# Mutating a helical minibinder against a Burkholderiaceae phage protein

The target is a phage protein from Burkholderiaceae, and the sequence used here may be just one domain of it.

Target sequence: MADAPADARPTDDALWDQTERDNHQKWADKLANAIADHFNVDIGEHSSMNNPWSEAFDAISNAEVSAPADAGEAMTDAARDVLAERRRQVEAEGWTPQHDDEHDMGEMAHVAAWYSIDPMMRDALDERGLGFWPWAQEWWKPTTPRRDLVKAGALILAEIERLDRAARTQGDSHE

Starting binder sequence: GAEEAARLIVLAVLALVYLIVFYVRRIARAAARGRSPEEVRELAEELVRRAENYIEALEELVNEYRRERRRERRRRRR

The predicted pose of the binder on its target:
Amino acid sequence: MADAPADARPTDDALWDQTERDNHQKWADKLANAIADHFNVDIGEHSSMNNPWSEAFDAISNAEVSAPADAGEAMTDAARDVLAERRRQVEAEGWTPQHDDEHDMGEMAHVAAWYSIDPMMRDALDERGLGFWPWAQEWWKPTTPRRDLVKAGALILAEIERLDRAARTQGDSHE
Amino acid sequence: GAEEAARLIVLAVLALVYLIVFYVRRIARAAARGRSPEEVRELAEELVRRAENYIEALEELVNEYRRERRRERRRRRR
């Protein structure tokens, strides 16, 4: 068993304590401000009549009582729905990055455009058998204009992600 | 009216061109990746089937356009 050092040489405790207090206060303020931003509340500044750390804690407690809302509108319902649709396509329909990489002729962007075209014109073409769809017909599932735009957004995200992966591969090859 | 049918025809022609290019590229990729001759043939047959069905429907839309244009000419003469 290693014995205790005969004389443990002290660290600079006074210097370390000062630095740690400064860092702790800095991070406490950052955390309080992040909480305030998340809940979209004004916690104010330190003063004899206000403690921003206490106000941030109160914001958390208030959120536990009421239904949470995304403060500051960091993500709208539209953005949330597009991300949820992207997730559904991956999980339920197998549109993984590997699957999407096989669609390197821009077809996801073209399909997104088709979902986005004026619904009256697109539907008129579809009714005549003149719709465009590069894949099997069972994948073409238009519904409402809003839902179709959500699908288009998810396809655009998939295509952007594919282009980003392709650029990394080609950039590596070309130095 | 005739103007709407003409707009639909433009979109349909663009979609047909894309469909043909898409299938030709799939066929070329399948051949380059060493897929069997049967798999390549099935893609070509699918392209022909879809293009023929599309052209038949497009001809019907063109006929609709011509009928609408004749109606508009008759209305203007009255």

The site includes target residues E102, E107, H110, W114, M121, A124, L125 and R128 in helices, and D104, M105, G106, I117, G129, L130, G131, F132 and P134 in loops. The binder has 78 residues, so any number above 100 belongs to the target.

All structures, and the direction of every change in binding, come from computation and have not been checked by experiment. Each trial mutates the incumbent, the best design so far, and is compared with it. The first incumbent is the starting binder, which the model cannot place reliably on the target.

## 1. R50->E

R50->E is predicted to be harmless but no help. It reverses a charge in the binder's second helix, and the binder lacks a dependable placement with either residue, so there are no contacts to compare. The starting design stays.

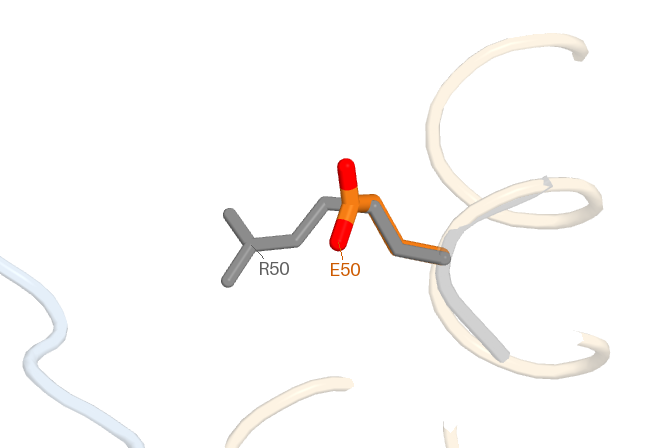
R50->E, with the old binder laid onto the new pose and no target residue near enough to draw; close-ups show old side chains in gray, new ones in orange and target residues in blue. Throughout, dashed lines are the polar contacts of just the one model drawn; the text follows the consensus of the predictions, so the two can differ.

## 2. L19->P + L58->R

With L19->P + L58->R, the modelled interaction gets weaker. Neither version docks convincingly, so contacts offer no explanation. Proline may disrupt the first helix, and arginine puts a charge in place of a hydrophobic side chain in the second. Both are dropped.

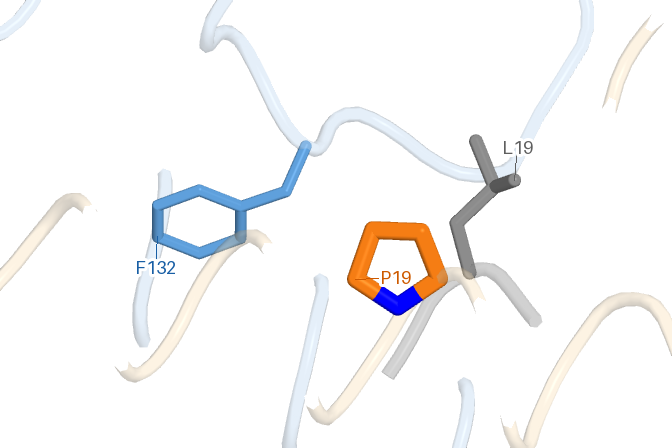
L19->P, shown with target F132.

## 3. A15->S

A15->S leaves predicted affinity about the same. Serine adds a hydroxyl to a small side chain in the first helix, and the binder's position remains uncertain. The mutation is not kept.

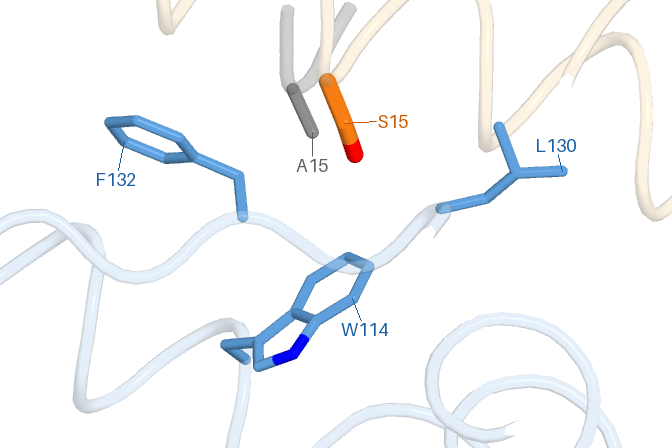
A15->S, shown with target W114, L130 and F132.

## 4. A12->I + R29->Q + L61->F

The combination A12->I + R29->Q + L61->F is predicted to be harmful. It adds bulk to both helices and removes a positive charge from the first. With still no trustworthy pose, the loss cannot be traced to any one change, and the starting design remains the incumbent.

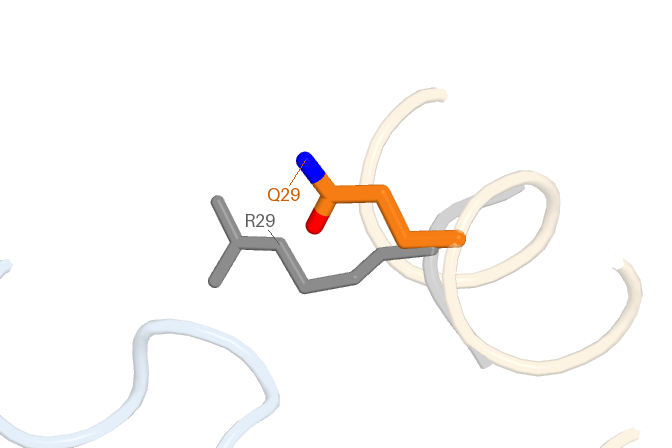
R29->Q, with the old binder laid onto the new pose and no target residue close enough to show.

## 5. E4->M

Predicted affinity increases with E4->M. The binder now takes up a well-defined position, with M4, near the start of its first helix, resting against target M121. A flexible nonpolar side chain probably suits that methionine better than a charged glutamate does, and may help seat the whole helix. This design becomes the incumbent.

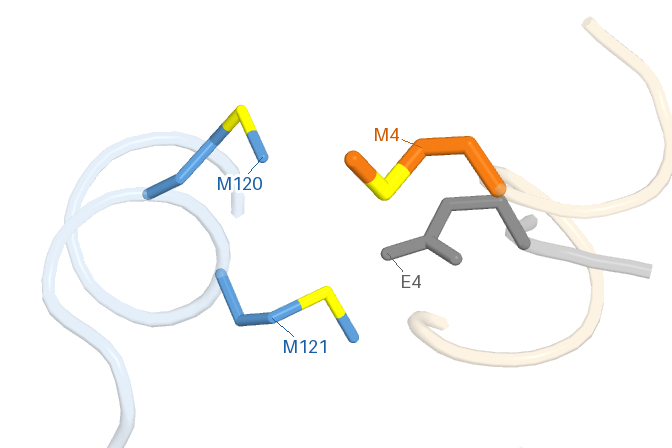
E4->M, shown with target M120 and M121.

## 6. A57->G + E64->I

A57->G + E64->I makes the modelled interaction weaker. In the incumbent's second helix, A57 lies against target L130 and E64 forms a salt bridge with target R128. After the mutations, the pose is uncertain again. Glycine offers no side chain and tends to loosen helices, while isoleucine cannot pair with arginine's charge. Either could be responsible, and neither is kept.

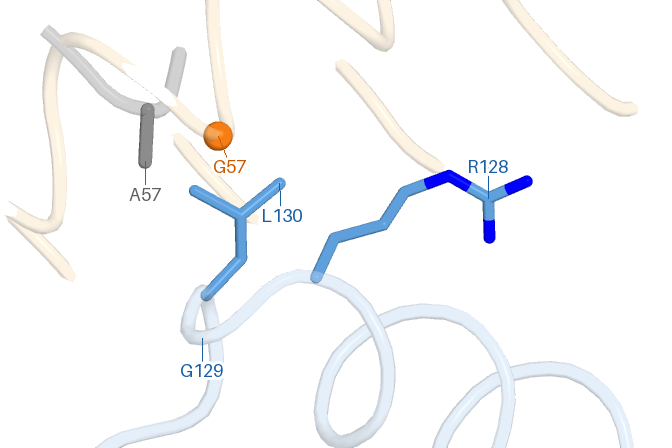
A57->G, shown with target R128, G129 and L130.

## 7. R7->K + L8->I + Y18->D

Predicted affinity decreases with R7->K + L8->I + Y18->D. All three are interface positions on the first helix: R7 touches target M121, L8 sits against M121, A124 and L125, and Y18 meets H110. The mutant has no reliable placement. Trading an aromatic ring for a short acid is the most drastic change, but its effect is not isolated. The incumbent holds.

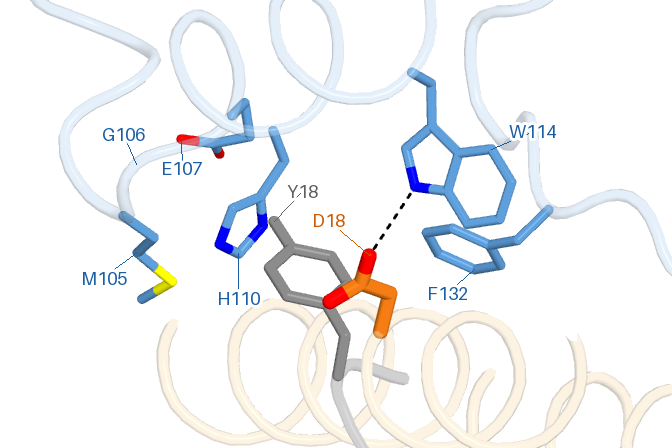
Y18->D, shown with target M105, G106, E107, H110, W114 and F132.

## 8. L8->M + L19->M

The modelled interaction gets stronger with L8->M + L19->M. M8 keeps leucine's contacts with target M121, A124 and L125 and also reaches R128. M19 settles against target F132, where L19 had no lasting contact. Methionine's longer, unbranched chain plausibly extends the reach at both positions.

Elsewhere, binder A15 meets target G131, Y23 meets F132, and Y18 gains a hydrogen bond to the E107 backbone, while Y54 loses one to the L130 backbone. Both mutations carry forward, with the credit undivided.

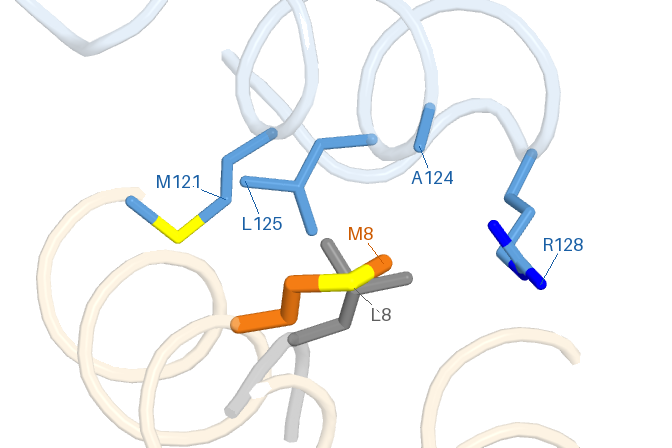
L8->M, shown with target M121, A124, L125 and R128.

## 9. V13->I + A15->I

V13->I + A15->I is predicted to be helpful. Position 13 has no persistent target contact before or after. At position 15, isoleucine retains alanine's contacts with target W114 and G131 and adds F132. Better filling of the space between these aromatic residues is the likelier explanation, though an indirect effect of I13 is possible.

Binder Y54 regains its bond to the target L130 backbone but leaves G131, and Y18 loses its bonds to the M105 and E107 backbone. A design can therefore improve overall while giving up individual hydrogen bonds. The pair joins the incumbent.

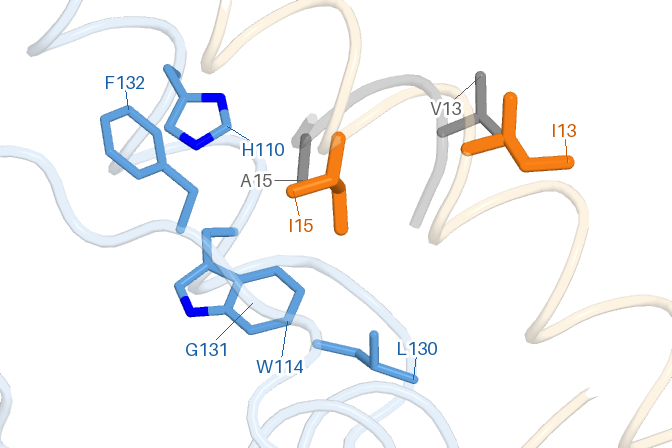
A15->I and V13->I, shown with target H110, W114, L130, G131 and F132.

## 10. A57->N

With A57->N, predicted affinity increases. Alanine touched only target L130. Asparagine preserves that contact, lies against R128 and hydrogen-bonds to the R128 backbone. Its short amide seems well matched to exposed backbone where the target's helix gives way to a loop. On the binder's other helix, Y18 recovers its bonds to the target M105 and E107 backbone. N57 is kept.

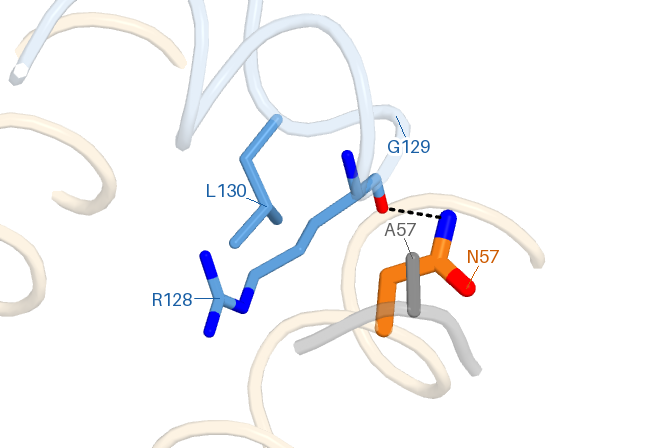
A57->N, shown with target R128, G129 and L130.

## 11. L11->I + F22->Y + R25->K

L11->I + F22->Y + R25->K strengthens the modelled interaction. These conservative first-helix changes keep their target partners: I117, M121 and L125 for position 11; M105, E107, F132 and P134 for position 22; and M105 for position 25. Binder I15 additionally reaches target H110. A subtle improvement in fit is possible, but the contacts do not clearly explain the gain. All three carry forward.

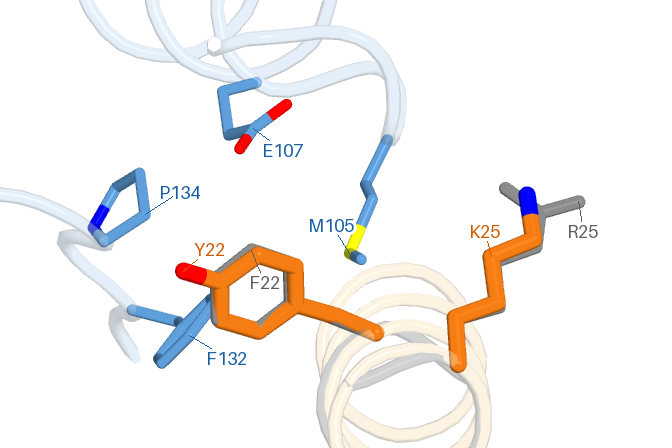
F22->Y and R25->K, shown with target M105, E107, F132 and P134.

## 12. R7->E + K25->P + R26->N

R7->E + K25->P + R26->N is predicted to be very harmful. E7 only grazes target M121, against which arginine rested. P25 loses lysine's contact with target M105, although N26 still touches that residue.

Binder I15 also leaves target H110 and G131, and Y18 loses its bond to the M105 backbone. N57 gains contact and a backbone hydrogen bond with target G129, which does not compensate. Proline distorting the first helix would fit such widespread losses, but the other mutations may contribute. The set is discarded.

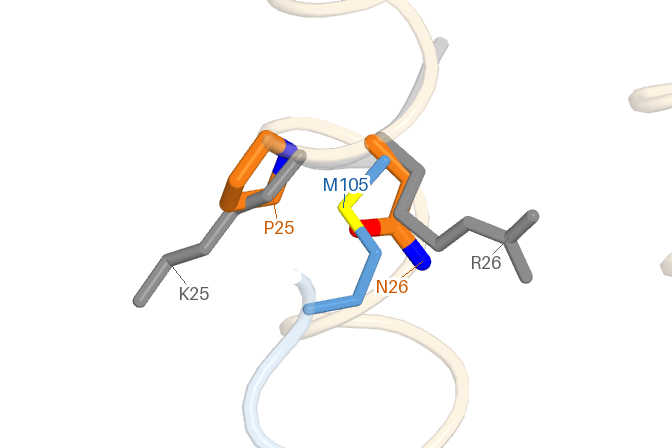
R26->N and K25->P, shown with target M105 and with the old binder laid onto the new pose.

## 13. I15->M

The modelled interaction gets weaker with I15->M. Methionine still touches target H110, W114 and G131 but misses F132. Nearby, binder Y18 loses contact with target G106 and its bonds to the M105 and E107 backbone. Both side chains are hydrophobic and similar in size, so isoleucine's compact, branched shape probably fits this spot better. I15 stays.

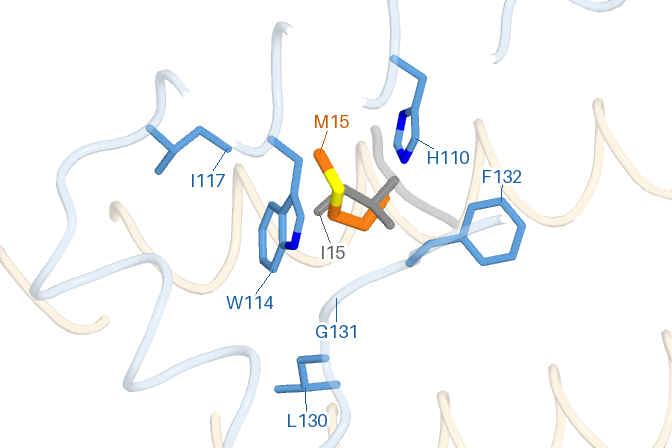
I15->M, shown with target H110, W114, I117, L130, G131 and F132.

## 14. I15->V + Y22->Q

Predicted affinity decreases sharply with I15->V + Y22->Q. Valine is branched but smaller, and it holds on to target W114 while losing H110, G131 and F132. Glutamine merely brushes target M105 and H110, whereas the tyrosine ring lay against M105, E107, F132 and P134. Binder Y18 again loses G106 and its backbone bonds to the target. Losing packing at both positions may explain the size of the drop. Neither mutation is adopted.

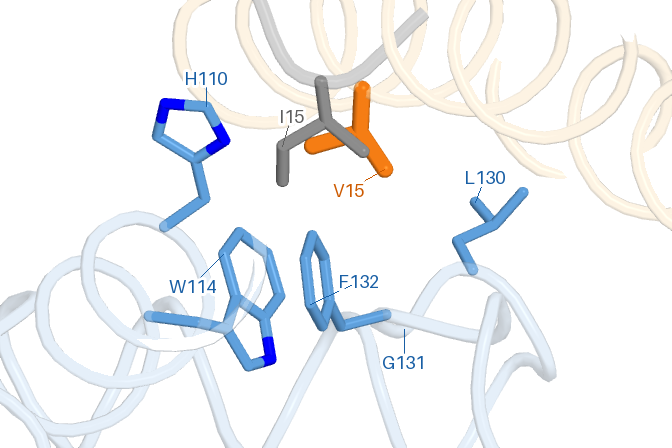
I15->V, shown with target H110, W114, L130, G131 and F132.

## 15. Y54->L

Y54->L is predicted to be harmful. Leucine, in the second helix, still touches target L130 but has no hydroxyl to bond with its backbone. Binder I15 also loses target H110, while N57 picks up a bond to the G129 backbone. Hydrophobic contact alone appears to be less useful here than tyrosine's combination of ring and hydroxyl. The incumbent keeps Y54.

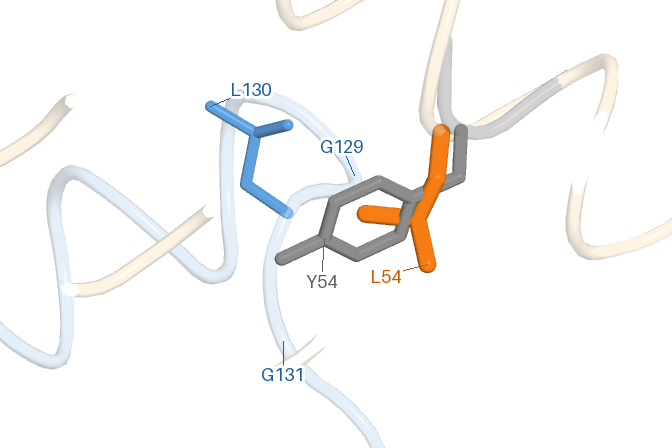
Y54->L, shown with target G129, L130 and G131.

## 16. I15->A + Y54->H

I15->A + Y54->H weakens the modelled interaction. Alanine makes only glancing contact with target W114, L130, G131 and F132. Histidine stays against target L130 without the backbone hydrogen bond, perhaps because it is shorter than tyrosine. Binder I11 gains target W114, and L61 loses R128. The result agrees with a need for bulk at 15 and reach at 54, though it cannot separate them. Both mutations are dropped.

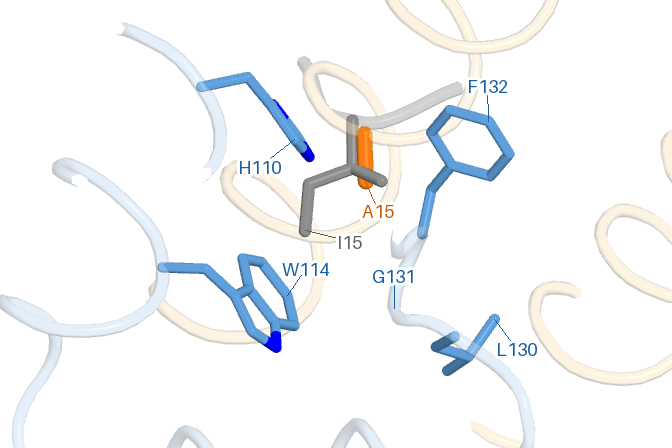
I15->A, shown with target H110, W114, L130, G131 and F132.

## 17. N57->V

Predicted affinity decreases with N57->V. Valine remains against target R128 and L130, but its side chain cannot hydrogen-bond to the R128 backbone. Binder M8 loses target R128, and L61 loses both R128 and L130. This suggests that the amide helps hold the surrounding interface in place. N57 stays.

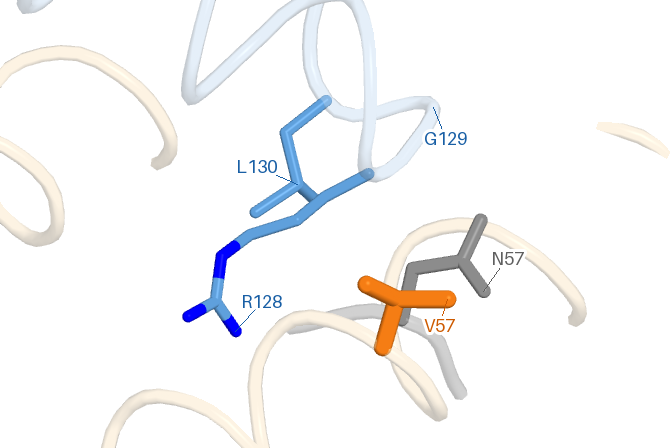
N57->V, shown with target R128, G129 and L130.

## What the target wants from a binder

The best design is the one made in trial 11. Its modelled interaction is far stronger than that of the starting binder, and its predicted interface is confident. It carries E4->M + L8->M + L11->I + V13->I + A15->I + L19->M + F22->Y + R25->K + A57->N.

Final binder sequence: GAEMAARMIVIAILILVYMIVYYVKRIARAAARGRSPEEVRELAEELVRRAENYIENLEELVNEYRRERRRERRRRRR

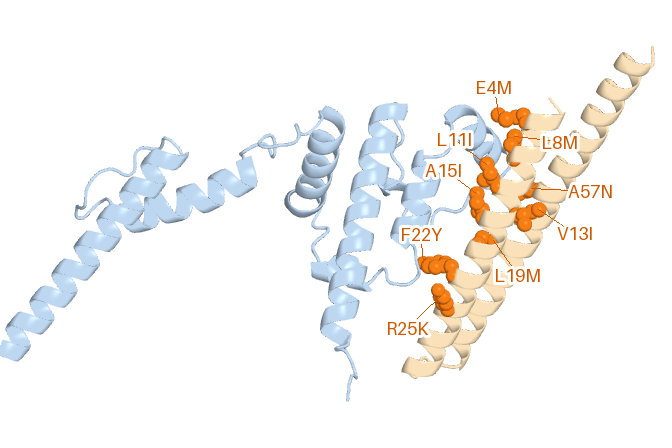
The final complex, with the target in pale blue, the binder in pale orange and side chains that differ from the start as orange spheres.

The predictions favor a long, largely hydrophobic face on the binder's first helix. M4, M8 and I11, flanked by R7, cover the target patch around M121 and L125. Position 15 does best with isoleucine, which spans target H110, W114, G131 and F132. M19, Y22 and Y23 gather around target F132, and Y18 supplies both a ring against H110 and hydrogen bonds to the M105 and E107 backbone. Further along, K25, R26 and R29 lie against target M105, with R29 forming a salt bridge to D104, although their individual value is untested.

On the second helix, the predictions favor side chains that both pack and hydrogen-bond to target backbone: tyrosine at 54 for L130, and asparagine at 57 for R128. Binder L61 adds nonpolar contact with those same residues, and acidic E64 pairs with R128.

The predictions argue against methionine at 15 and against purely nonpolar replacements at 54 or 57. On the less certain evidence of combined mutations, they also disfavor shrinking I15, removing the rings at 18 or 22, losing the charge at 64, and placing proline or glycine within the helices.